# Substitutions in a minibinder against a Streptomyces OmpR/PhoB-type domain

The target is an OmpR/PhoB-type domain-containing protein from Streptomyces.

Target sequence: MSTGTAALRLVRLPVAAGAAGEGVHVDRERRTVHVDGTELDVTYLEFELLAHFVERPHRVHTREQLVARVWGYGQHVGDGRTVDVHVARLRRKLGPRHRSRIVTVRRVGYKYVP

Starting binder sequence: QPNSEEDEIDERFEELAEEALDIFDAIKRRAKKKKKKKSKKERDREENEMLDQLAIPIAKKLKEELKNQ

Here is the predicted structure of the unmutated complex.
Amino acid sequence: MSTGTAALRLVRLPVAAGAAGEGVHVDRERRTVHVDGTELDVTYLEFELLAHFVERPHRVHTREQLVARVWGYGQHVGDGRTVDVHVARLRRKLGPRHRSRIVTVRRVGYKYVP
Amino acid sequence: QPNSEEDEIDERFEELAEEALDIFDAIKRRAKKKKKKKSKKERDREENEMLDQLAIPIAKKLKEELKNQ
């Protein structure tokens, strides 16, 4: 059993660069979200909403676009304000360091600033 | 401009949503103490449905506040 090998494996983790683990990271293949290196417990819908934002930085999304793209058919029959509640919930899960990455664009919707 | 009146509607909705989410999360935390054998998929669906339902009373309360101006 090699002690040196174990130490090298710790250094080889992507987060071994320390700063590389900071921020919000979405992995569509694994369907995981990591915030500052810690995996976040998200619902399927929260995952899709956050992934949609992270993949399209700086782009302004209307509430209607988010309903259509994230909720899909049938789920957008109700009030468009449903998006606002889910964004608020997602912001809570991102935590105080990263909640400001999801930016409210007044009277239009939301954008994401990495 | 720190307090534009043009921003009041979205900011007020967010405030009301935060208050509702405080209650929602407390209820969820108490439900976790009970023995639950539902799958994650089923729990996520129920959670999303409850969050969708929260938007209704929040929007109603905001509309009432705007009428009182």
């Amino acid at each position: 059993m090699s002690t040196g090998t174990a130490a090298l494996r710790l250094v080889r983790l992507p987060v071994a660069a320390g700063a590389a683990g900071e921020g919000v990271h979405v992995d569509r293949e694994r369907r995981t979200v990591h915030v500052d290196g810690t995996e976040l417990d998200v619902t399927y819908l929260e995952f899709e909403l956050l992934a949609h934002f992270v993949e399209r930085p700086h782009r302004v999304h209307t509430r209607e676009q988010l309903v259509a793209r994230v909720w899909g058919y049938g789920q957008h029959v109700g009030d468009g304000r449903t998006v606002d509640v889910h964004v608020a919930r997602l912001r809570r899960k991102l935590g105080p360091r990263h909640r400001s990455r999801i930016v409210t664009v007044r009277r239009v919707g939301y954008k994401y600033v990495p | 401009q720190p307090n534009s009146e043009e921003d009041e509607i979205d900011e007020r909705f967010e405030e009301l949503a935060e208050e509702a989410l405080d209650i929602f999360d407390a209820i969820k935390r108490r439900a976790k103490k009970k023995k639950k054998k539902k799958s994650k998929k089923e729990r996520d669906r129920e959670e999303n449905e409850m969050l969708d339902q929260l938007a209704i009373p929040i929007a109603k309360k905001l509309k009432e506040e705007l009428k009182n101006q």

All structures and outcomes here are computed predictions rather than measurements, and real binding may differ.

## The start of binder helix 1

The first mutant combines E6->D and F13->D. In the starting binder, E6 only grazes the target's R107, while F13 rests against the target's R81, D84 and V85. With these substitutions, the binder is predicted to bind far less strongly, and the starting sequence remains the working design. No reliable bound arrangement emerges. Trading an aromatic ring for a negative charge beside the target's D84 is the likelier cause, though the pair cannot be separated here.

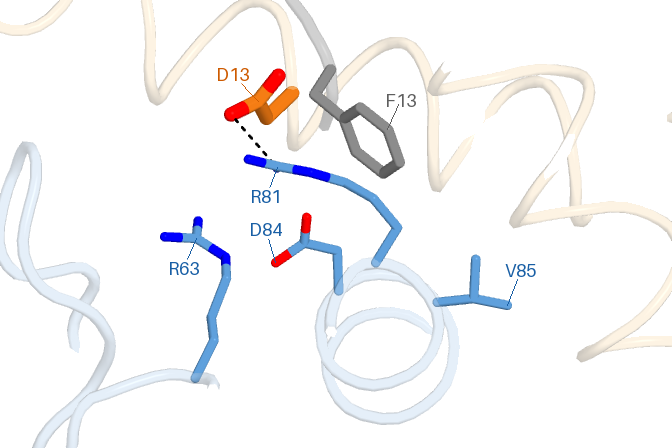
F13->D with the target's R63, R81, D84 and V85, showing the old side chain in gray, the new one in orange and target residues in blue. Each close-up shows one of several predicted models, with close polar atoms joined by dashes; the text counts only contacts that most of the models share.

E6->Q changes the same peripheral glutamate near the target's R107, this time alone. It probably improves binding, as modelled, and becomes part of the working design. Q6 brushes the target's R81. Binder D52 gains a hydrogen bond to the target's W71, while binder D10 loses its links to the target's R63 and R107 backbone. These mixed changes do not clearly explain the gain.

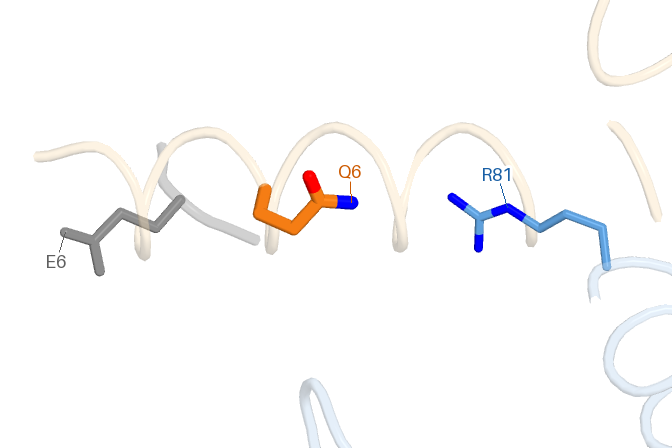
E6->Q near the target's R81, with the old binder laid onto the new pose.

## Binder helix 2 and the target's T43 and H86

D52->Y replaces an aspartate that hydrogen-bonds to the target's W71 and H86. This mutant is predicted to underperform the working design and is dropped. The tyrosine lies against the target's V77 and bonds to the backbone of its H76, but both original hydrogen bonds are gone. The large ring seems a poor match for a site that a short polar group can reach.

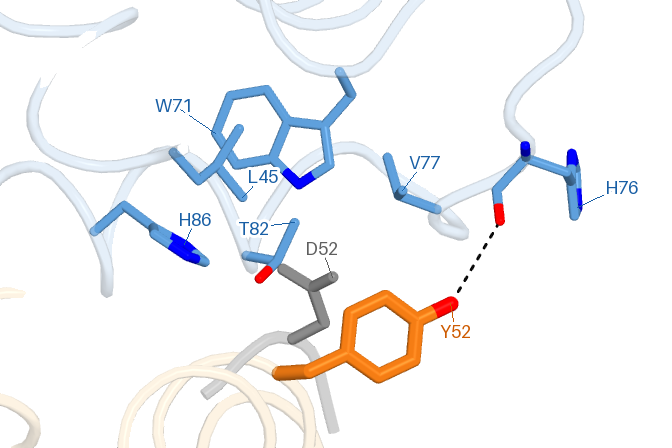
D52->Y with the target's L45, W71, H76, V77, T82 and H86.

D44->E lengthens a residue that sits against the target's T43 and hydrogen-bonds to the backbone of its Y44. When it is introduced, the predicted complex is weaker, so D44 stays. The glutamate keeps both contacts, but binder K40 loses its salt bridge to the target's D41 and its bond to the target's V42 backbone. The extra methylene may disturb how this end of the helix sits.

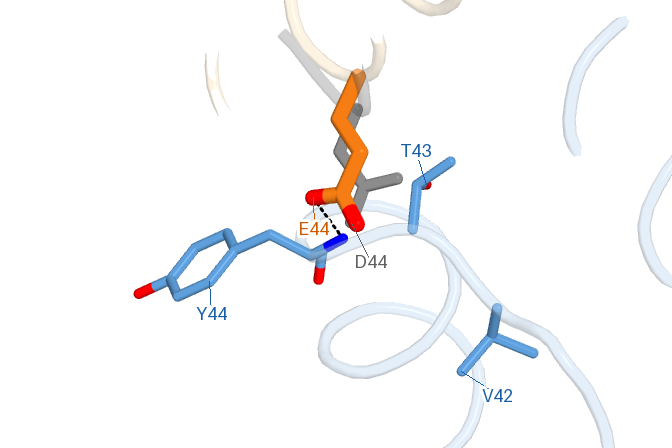
D44->E beside the target's V42, T43 and Y44.

The next mutant pairs D25->E with N48->E. Binder D25 forms salt bridges with the target's R89 and R92, and binder N48 hydrogen-bonds to the target's T43 and touches its L45 and H86. If both are made, the binder is expected to bind more strongly, and both enter the working design.

E25 keeps the two salt bridges and now lies along the target's R92. E48 holds on to the target's T43 and L45 and adds hydrogen bonds to the backbone of its Y44 and L45. Backbone NH groups at the start of a helix, as here, are good partners for a carboxylate. That could explain the gain, although either substitution may contribute.

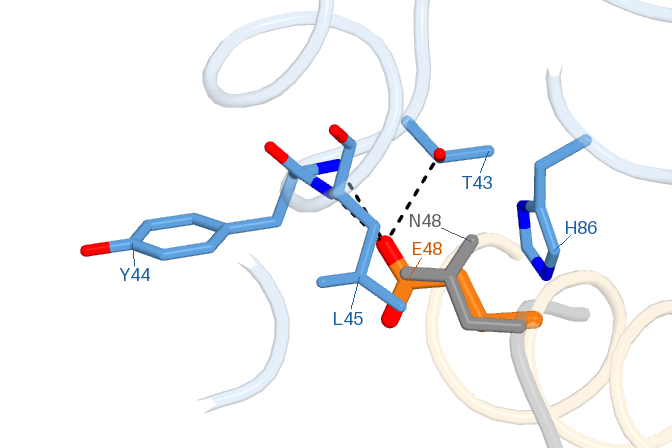
N48->E with the target's T43, Y44, L45 and H86.

## Binder residues facing the target's arginines

N3->Q and E47->G come together. N3 touches the target's R107 and bonds to it through the backbone. E47 contacts the target's T43 and forms a salt bridge with its R89, but also lies near its like-charged E46. The pair probably makes little difference to predicted binding and is not kept. Q3 still touches the target's R107, while G47 has no lasting contact. Losing an attraction and a repulsion together may roughly balance out.

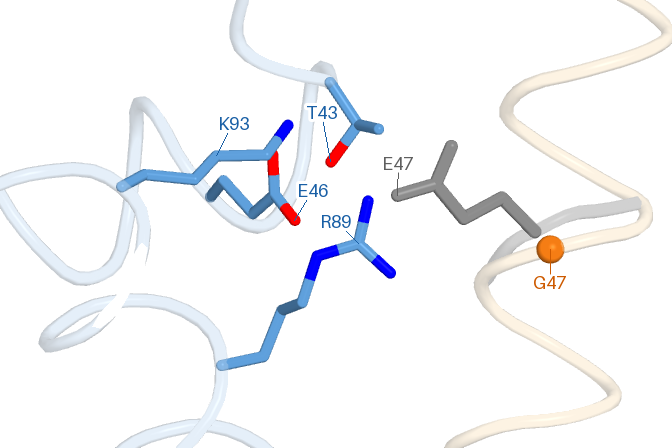
E47->G with the target's T43, E46, R89 and K93.

F13->E, made alone, replaces the ring that covers the target's R81, D84 and V85. This binder is predicted to fall far short of the working design, and F13 is retained. As in the aspartate mutant, no dependable pose is found. Both results suggest that the patch needs nonpolar cover and rejects an acid, despite the nearby arginine.

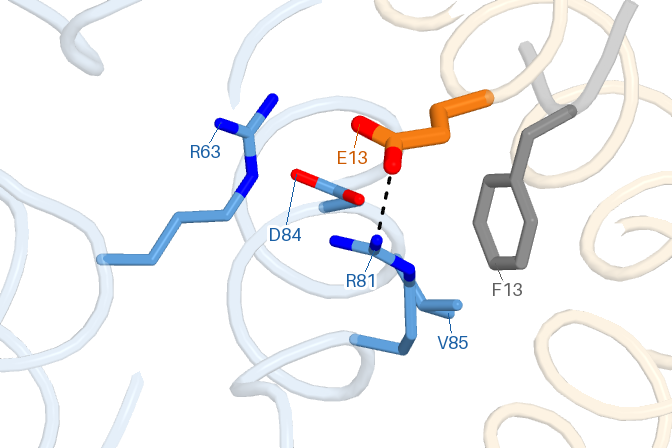
F13->E with the target's R63, R81, D84 and V85.

D22->E and E47->L alter two salt-bridging residues: D22 pairs with the target's R92, and E47 with its R89. When both are introduced, the modelled complex is much weaker, and neither is kept. E22 hardly reaches the target's R92, and binder E25 loses its hold on that arginine too. L47 lies against the target's T43 and R89 without charge pairing. Since glycine at 47 is tolerated in another pair, the loosened grip on the target's R92 is the more plausible cause.

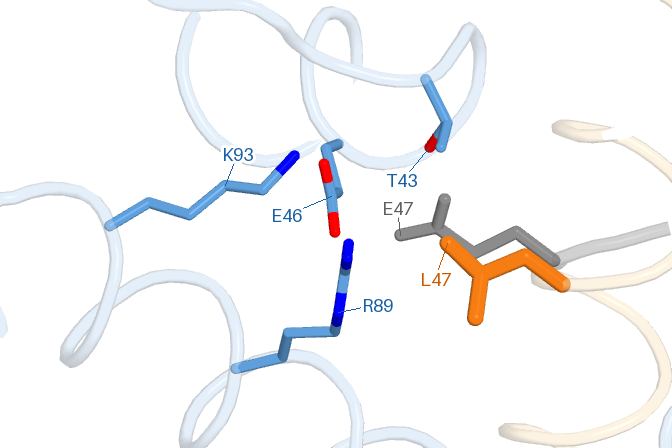
E47->L with the target's T43, E46, R89 and K93.

I9->V shortens a residue that only skims the target's R81, and it comes with D44->E, at the position resting on the target's T43. With this pair, the binder is expected to bind far less strongly, so the working design stands. V9 remains marginal. E44 still touches the target's T43 but approaches its negatively charged D41, and binder E25 loses its salt bridge to the target's R92. D44->E is already unfavorable alone, but the share due to I9->V is uncertain.

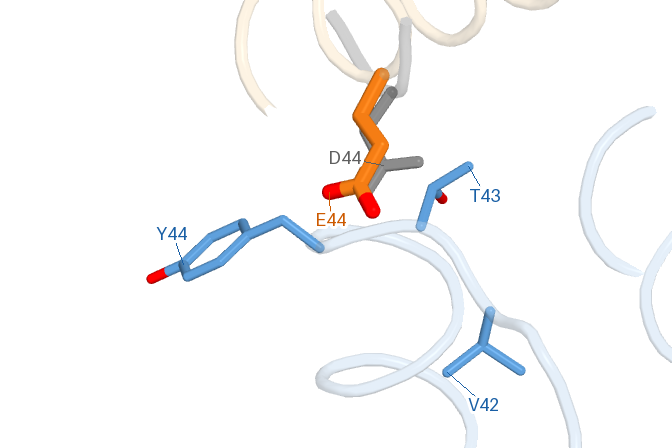
D44->E with the target's V42, T43 and Y44.

E25->K reverses the charge of a residue that bridges the target's R89 and R92, while D44->N neutralizes the one against its T43. Together they probably impair binding severely, according to the prediction, and are discarded. K25 makes no stable contact. N44 stays on the target's T43, though binder K40 loses its bond to the target's V42 backbone. A positive charge facing two arginines is the obvious suspect, but it is not tested alone.

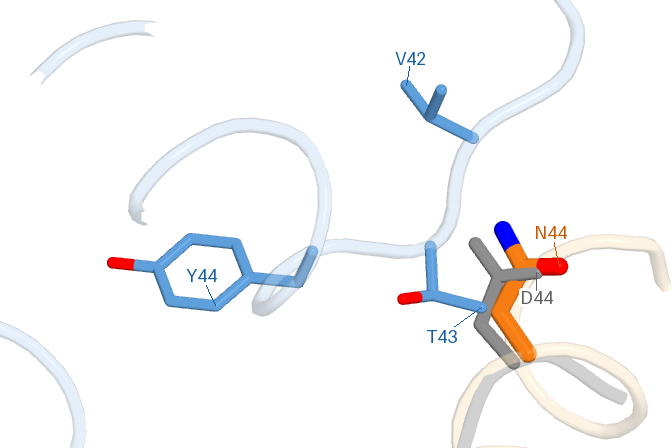
D44->N with the target's V42, T43 and Y44.

## The target's R92 and the site around its T82 and H86

This mutant carries E11->D and D52->N. E11 has no consistent target contact, while D52 hydrogen-bonds to the target's W71 and H86 and touches its V77 and T82. The binder with both is predicted to outbind the working design and takes its place. D11 forms a salt bridge with the target's R106. N52 preserves both hydrogen bonds and adds one involving the backbone with the target's T82. Either new link could account for the gain, and the site evidently does not require a charge at 52.

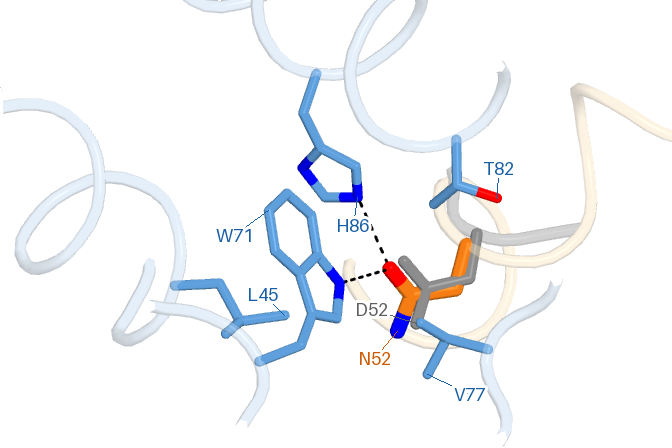
D52->N with the target's L45, W71, V77, T82 and H86.

D22->P replaces a salt-bridge partner of the target's R92, and K61->R changes a residue with no regular target contact. When they are introduced, the computed complex is weaker, and both are left out. P22 merely leans on the target's R92, and R61 stays clear of the interface. Binder E18 also lets go of that arginine and pairs with the target's R99 instead. Proline removes a charge and tends to distort a helix, either of which could be responsible.

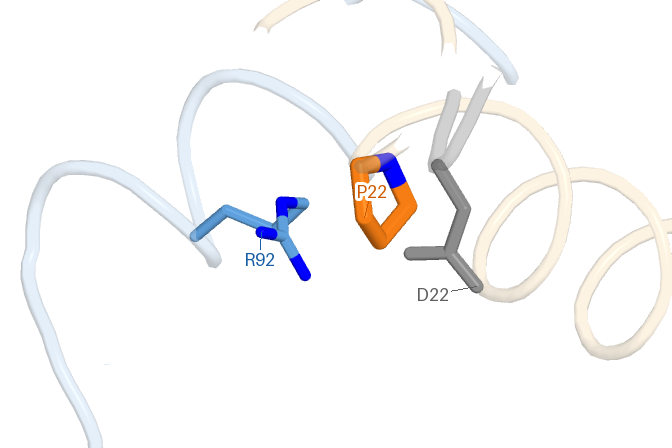
D22->P beside the target's R92.

D22->P next appears with N52->H, so the salt bridge to the target's R92 and the asparagine bonded to its W71, T82 and H86 are both replaced. If these are made, the binder is predicted to bind less strongly, and the working design is unchanged. P22 again touches the target's R92 without pairing with it. H52 bonds to the target's T82 but not to its W71 or H86. The similar result for both proline mutants points toward position 22, without proving it.

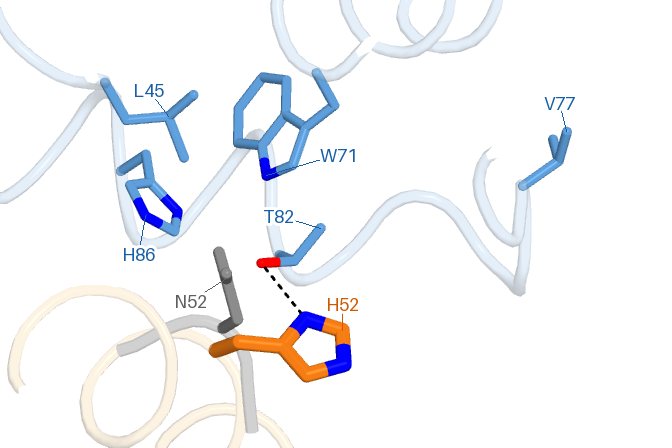
N52->H, made alongside D22->P, with the target's L45, W71, V77, T82 and H86.

A26->K changes a residue with no steady hold on the target, and N52->H again replaces the partner of the target's W71, T82 and H86. The pair probably weakens binding greatly, as modelled, and is not adopted. K26 finds no partner, while H52 touches the target's V77 and bonds only to its T82. The contacts do not explain so large a drop. Extra positive charge beside the binder's acidic E25 might weaken its attraction to the target's arginines.

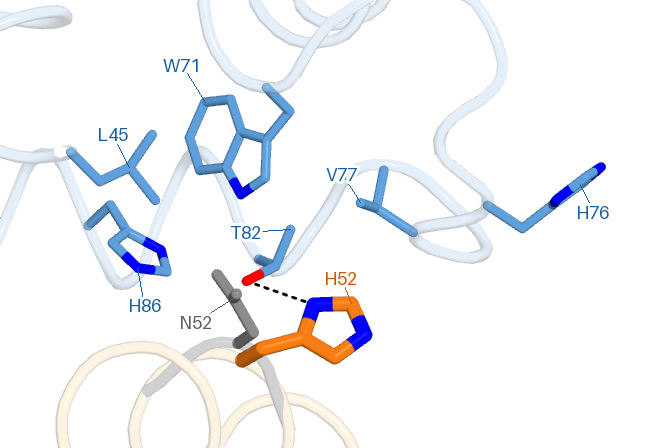
N52->H, made alongside A26->K, with the target's L45, W71, H76, V77, T82 and H86.

K28->I removes a positive charge lying near the target's R89, and is paired with N52->H at the same hydrogen-bonding site. This binder is predicted to roughly match the working design, which stays in place. I28 makes no persistent contact, and H52 again bonds only to the target's T82. Binder F24 and E25 now rest on the target's R89, and binder K32 pairs with the target's D41. Relief of the repulsion may offset the lost hydrogen bonds, or histidine may simply cost little.

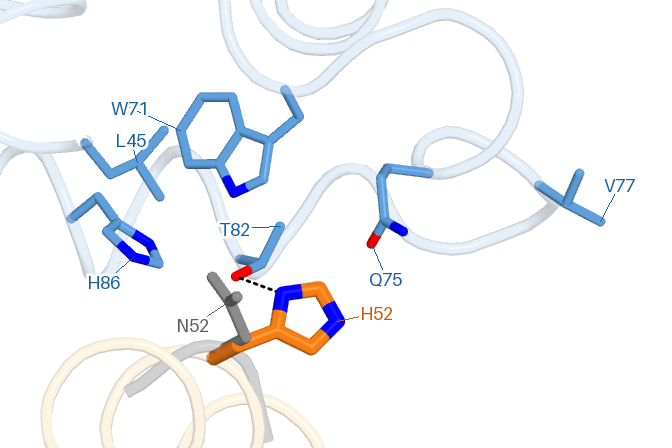
N52->H, made alongside K28->I, with the target's L45, W71, Q75, V77, T82 and H86.

E18->Y and L51->Q involve both binder helices. E18 holds the target's R92 through a salt bridge and a backbone hydrogen bond, and L51 lies against the target's H86 and R89. When both are introduced, the predicted complex is far weaker, and they are set aside. Y18 rests on the target's A88 and R92 without the polar links, and binder L21 and E25 no longer lie against that arginine. Q51 keeps the leucine's neighbors and bonds to the target's E46. Lost charge pairing and reduced nonpolar contact may both count.

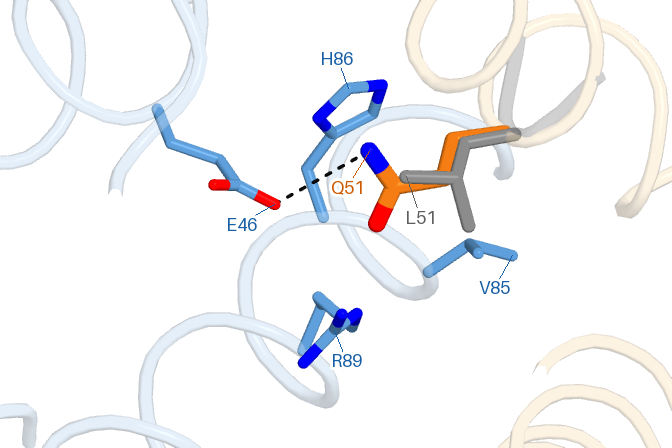
L51->Q with the target's E46, V85, H86 and R89.

D22->Q and N52->L replace the aspartate paired with the target's R92 and the asparagine bonded to its W71, T82 and H86. With these, the binder is expected to bind much less strongly, so neither is carried forward. Q22 scarcely meets the target's R92, and binder E25 loses its salt bridge there as well. L52 touches the target's V77 and T82, but its side chain cannot hydrogen-bond. Polar contacts fail at both sites, so the cost may be shared.

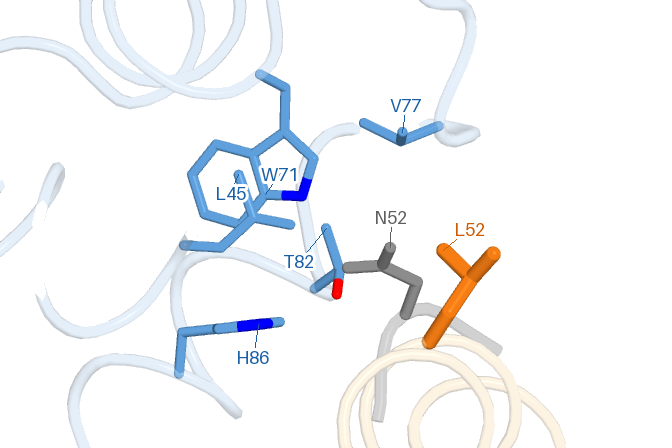
N52->L with the target's L45, W71, V77, T82 and H86.

## The acidic contacts along both binder helices

E48->F, made alone, replaces the glutamate bonded to the target's T43 and to the backbone of its Y44 and L45. It probably impairs binding, by the prediction, and E48 remains. The phenylalanine touches only the target's L45, and all of those hydrogen bonds disappear. The site appears to reward a hydrogen-bond acceptor more than nonpolar bulk.

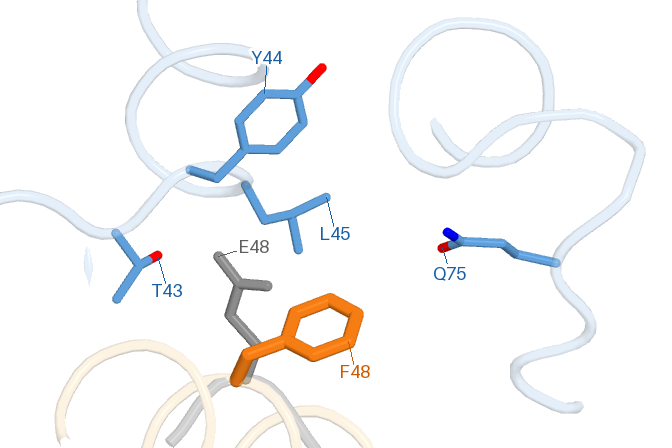
E48->F with the target's T43, Y44, L45 and Q75.

D10->G removes the side chain that forms a salt bridge with the target's R81, and E18->D shortens one that pairs with its R92. The binder with both is predicted to underperform the working design by a wide margin and is not kept. G10 has no stable contact, whereas D18 preserves both of the glutamate's links. Binder E25 also stops lying along the target's R92. The lost salt bridge and glycine's poor helix propensity make position 10 the likelier cause, though neither substitution is isolated.

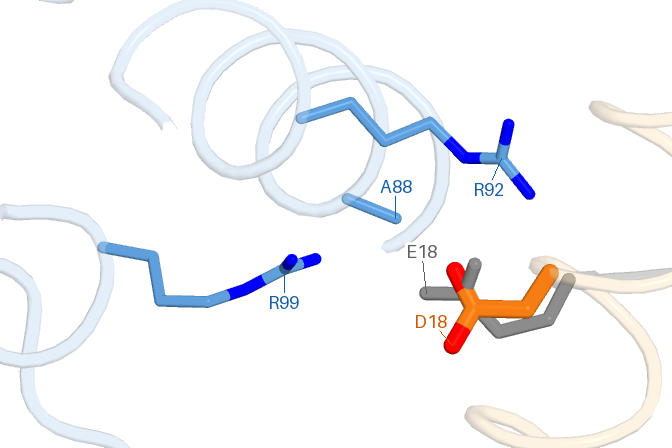
E18->D with the target's A88, R92 and R99.

## What the target favors

The best design overall carries E6->Q, E11->D, D25->E, N48->E and D52->N. It is predicted to bind far more strongly than the starting binder, with a confidently modelled interface.

Final binder sequence: QPNSEQDEIDDRFEELAEEALDIFEAIKRRAKKKKKKKSKKERDREEEEMLNQLAIPIAKKLKEELKNQ

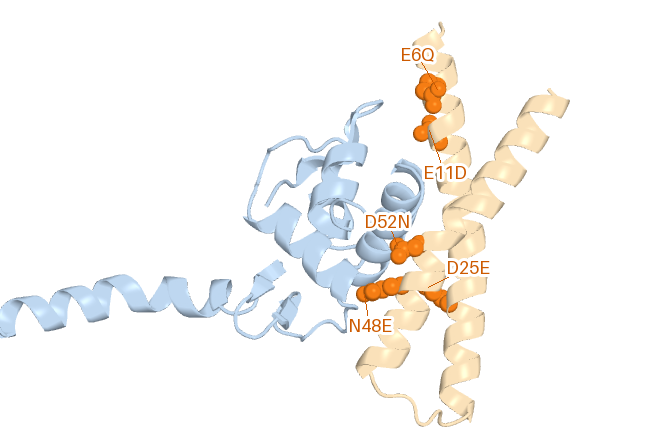
The whole final complex, with the target in pale blue, the binder in pale orange and the side chains that differ from the start as orange spheres.

The predictions favor an acidic face on binder helix 1 to meet the target's arginines. Binder D7 and D11 pair with the target's R106, D10 with its R81, and E18, D22 and E25 with its R92, with E25 also reaching its R89. Reach seems to matter as well as charge, since glutamate at 22 misses the salt bridge that aspartate makes.

Among these charges, the binder presents nonpolar side chains: F13 on the target's R81, D84 and V85, L21 on its A88, R89 and R92, and L51 on its H86 and R89. F13 has the clearest support, while L21 is never varied.

On binder helix 2, the predictions favor precise polar contacts: a short aspartate at 44 beside the target's T43, a glutamate at 48 for the backbone of its Y44 and L45, and a small hydrogen-bonding residue such as asparagine at 52 for its W71, T82 and H86.

The clearest things to avoid are an acid at binder position 13, glutamate at 44, phenylalanine at 48 and tyrosine at 52. Paired substitutions also argue, less firmly, against lysine at 25 or 26, glycine at 10, and giving up any salt bridge to the target's R92.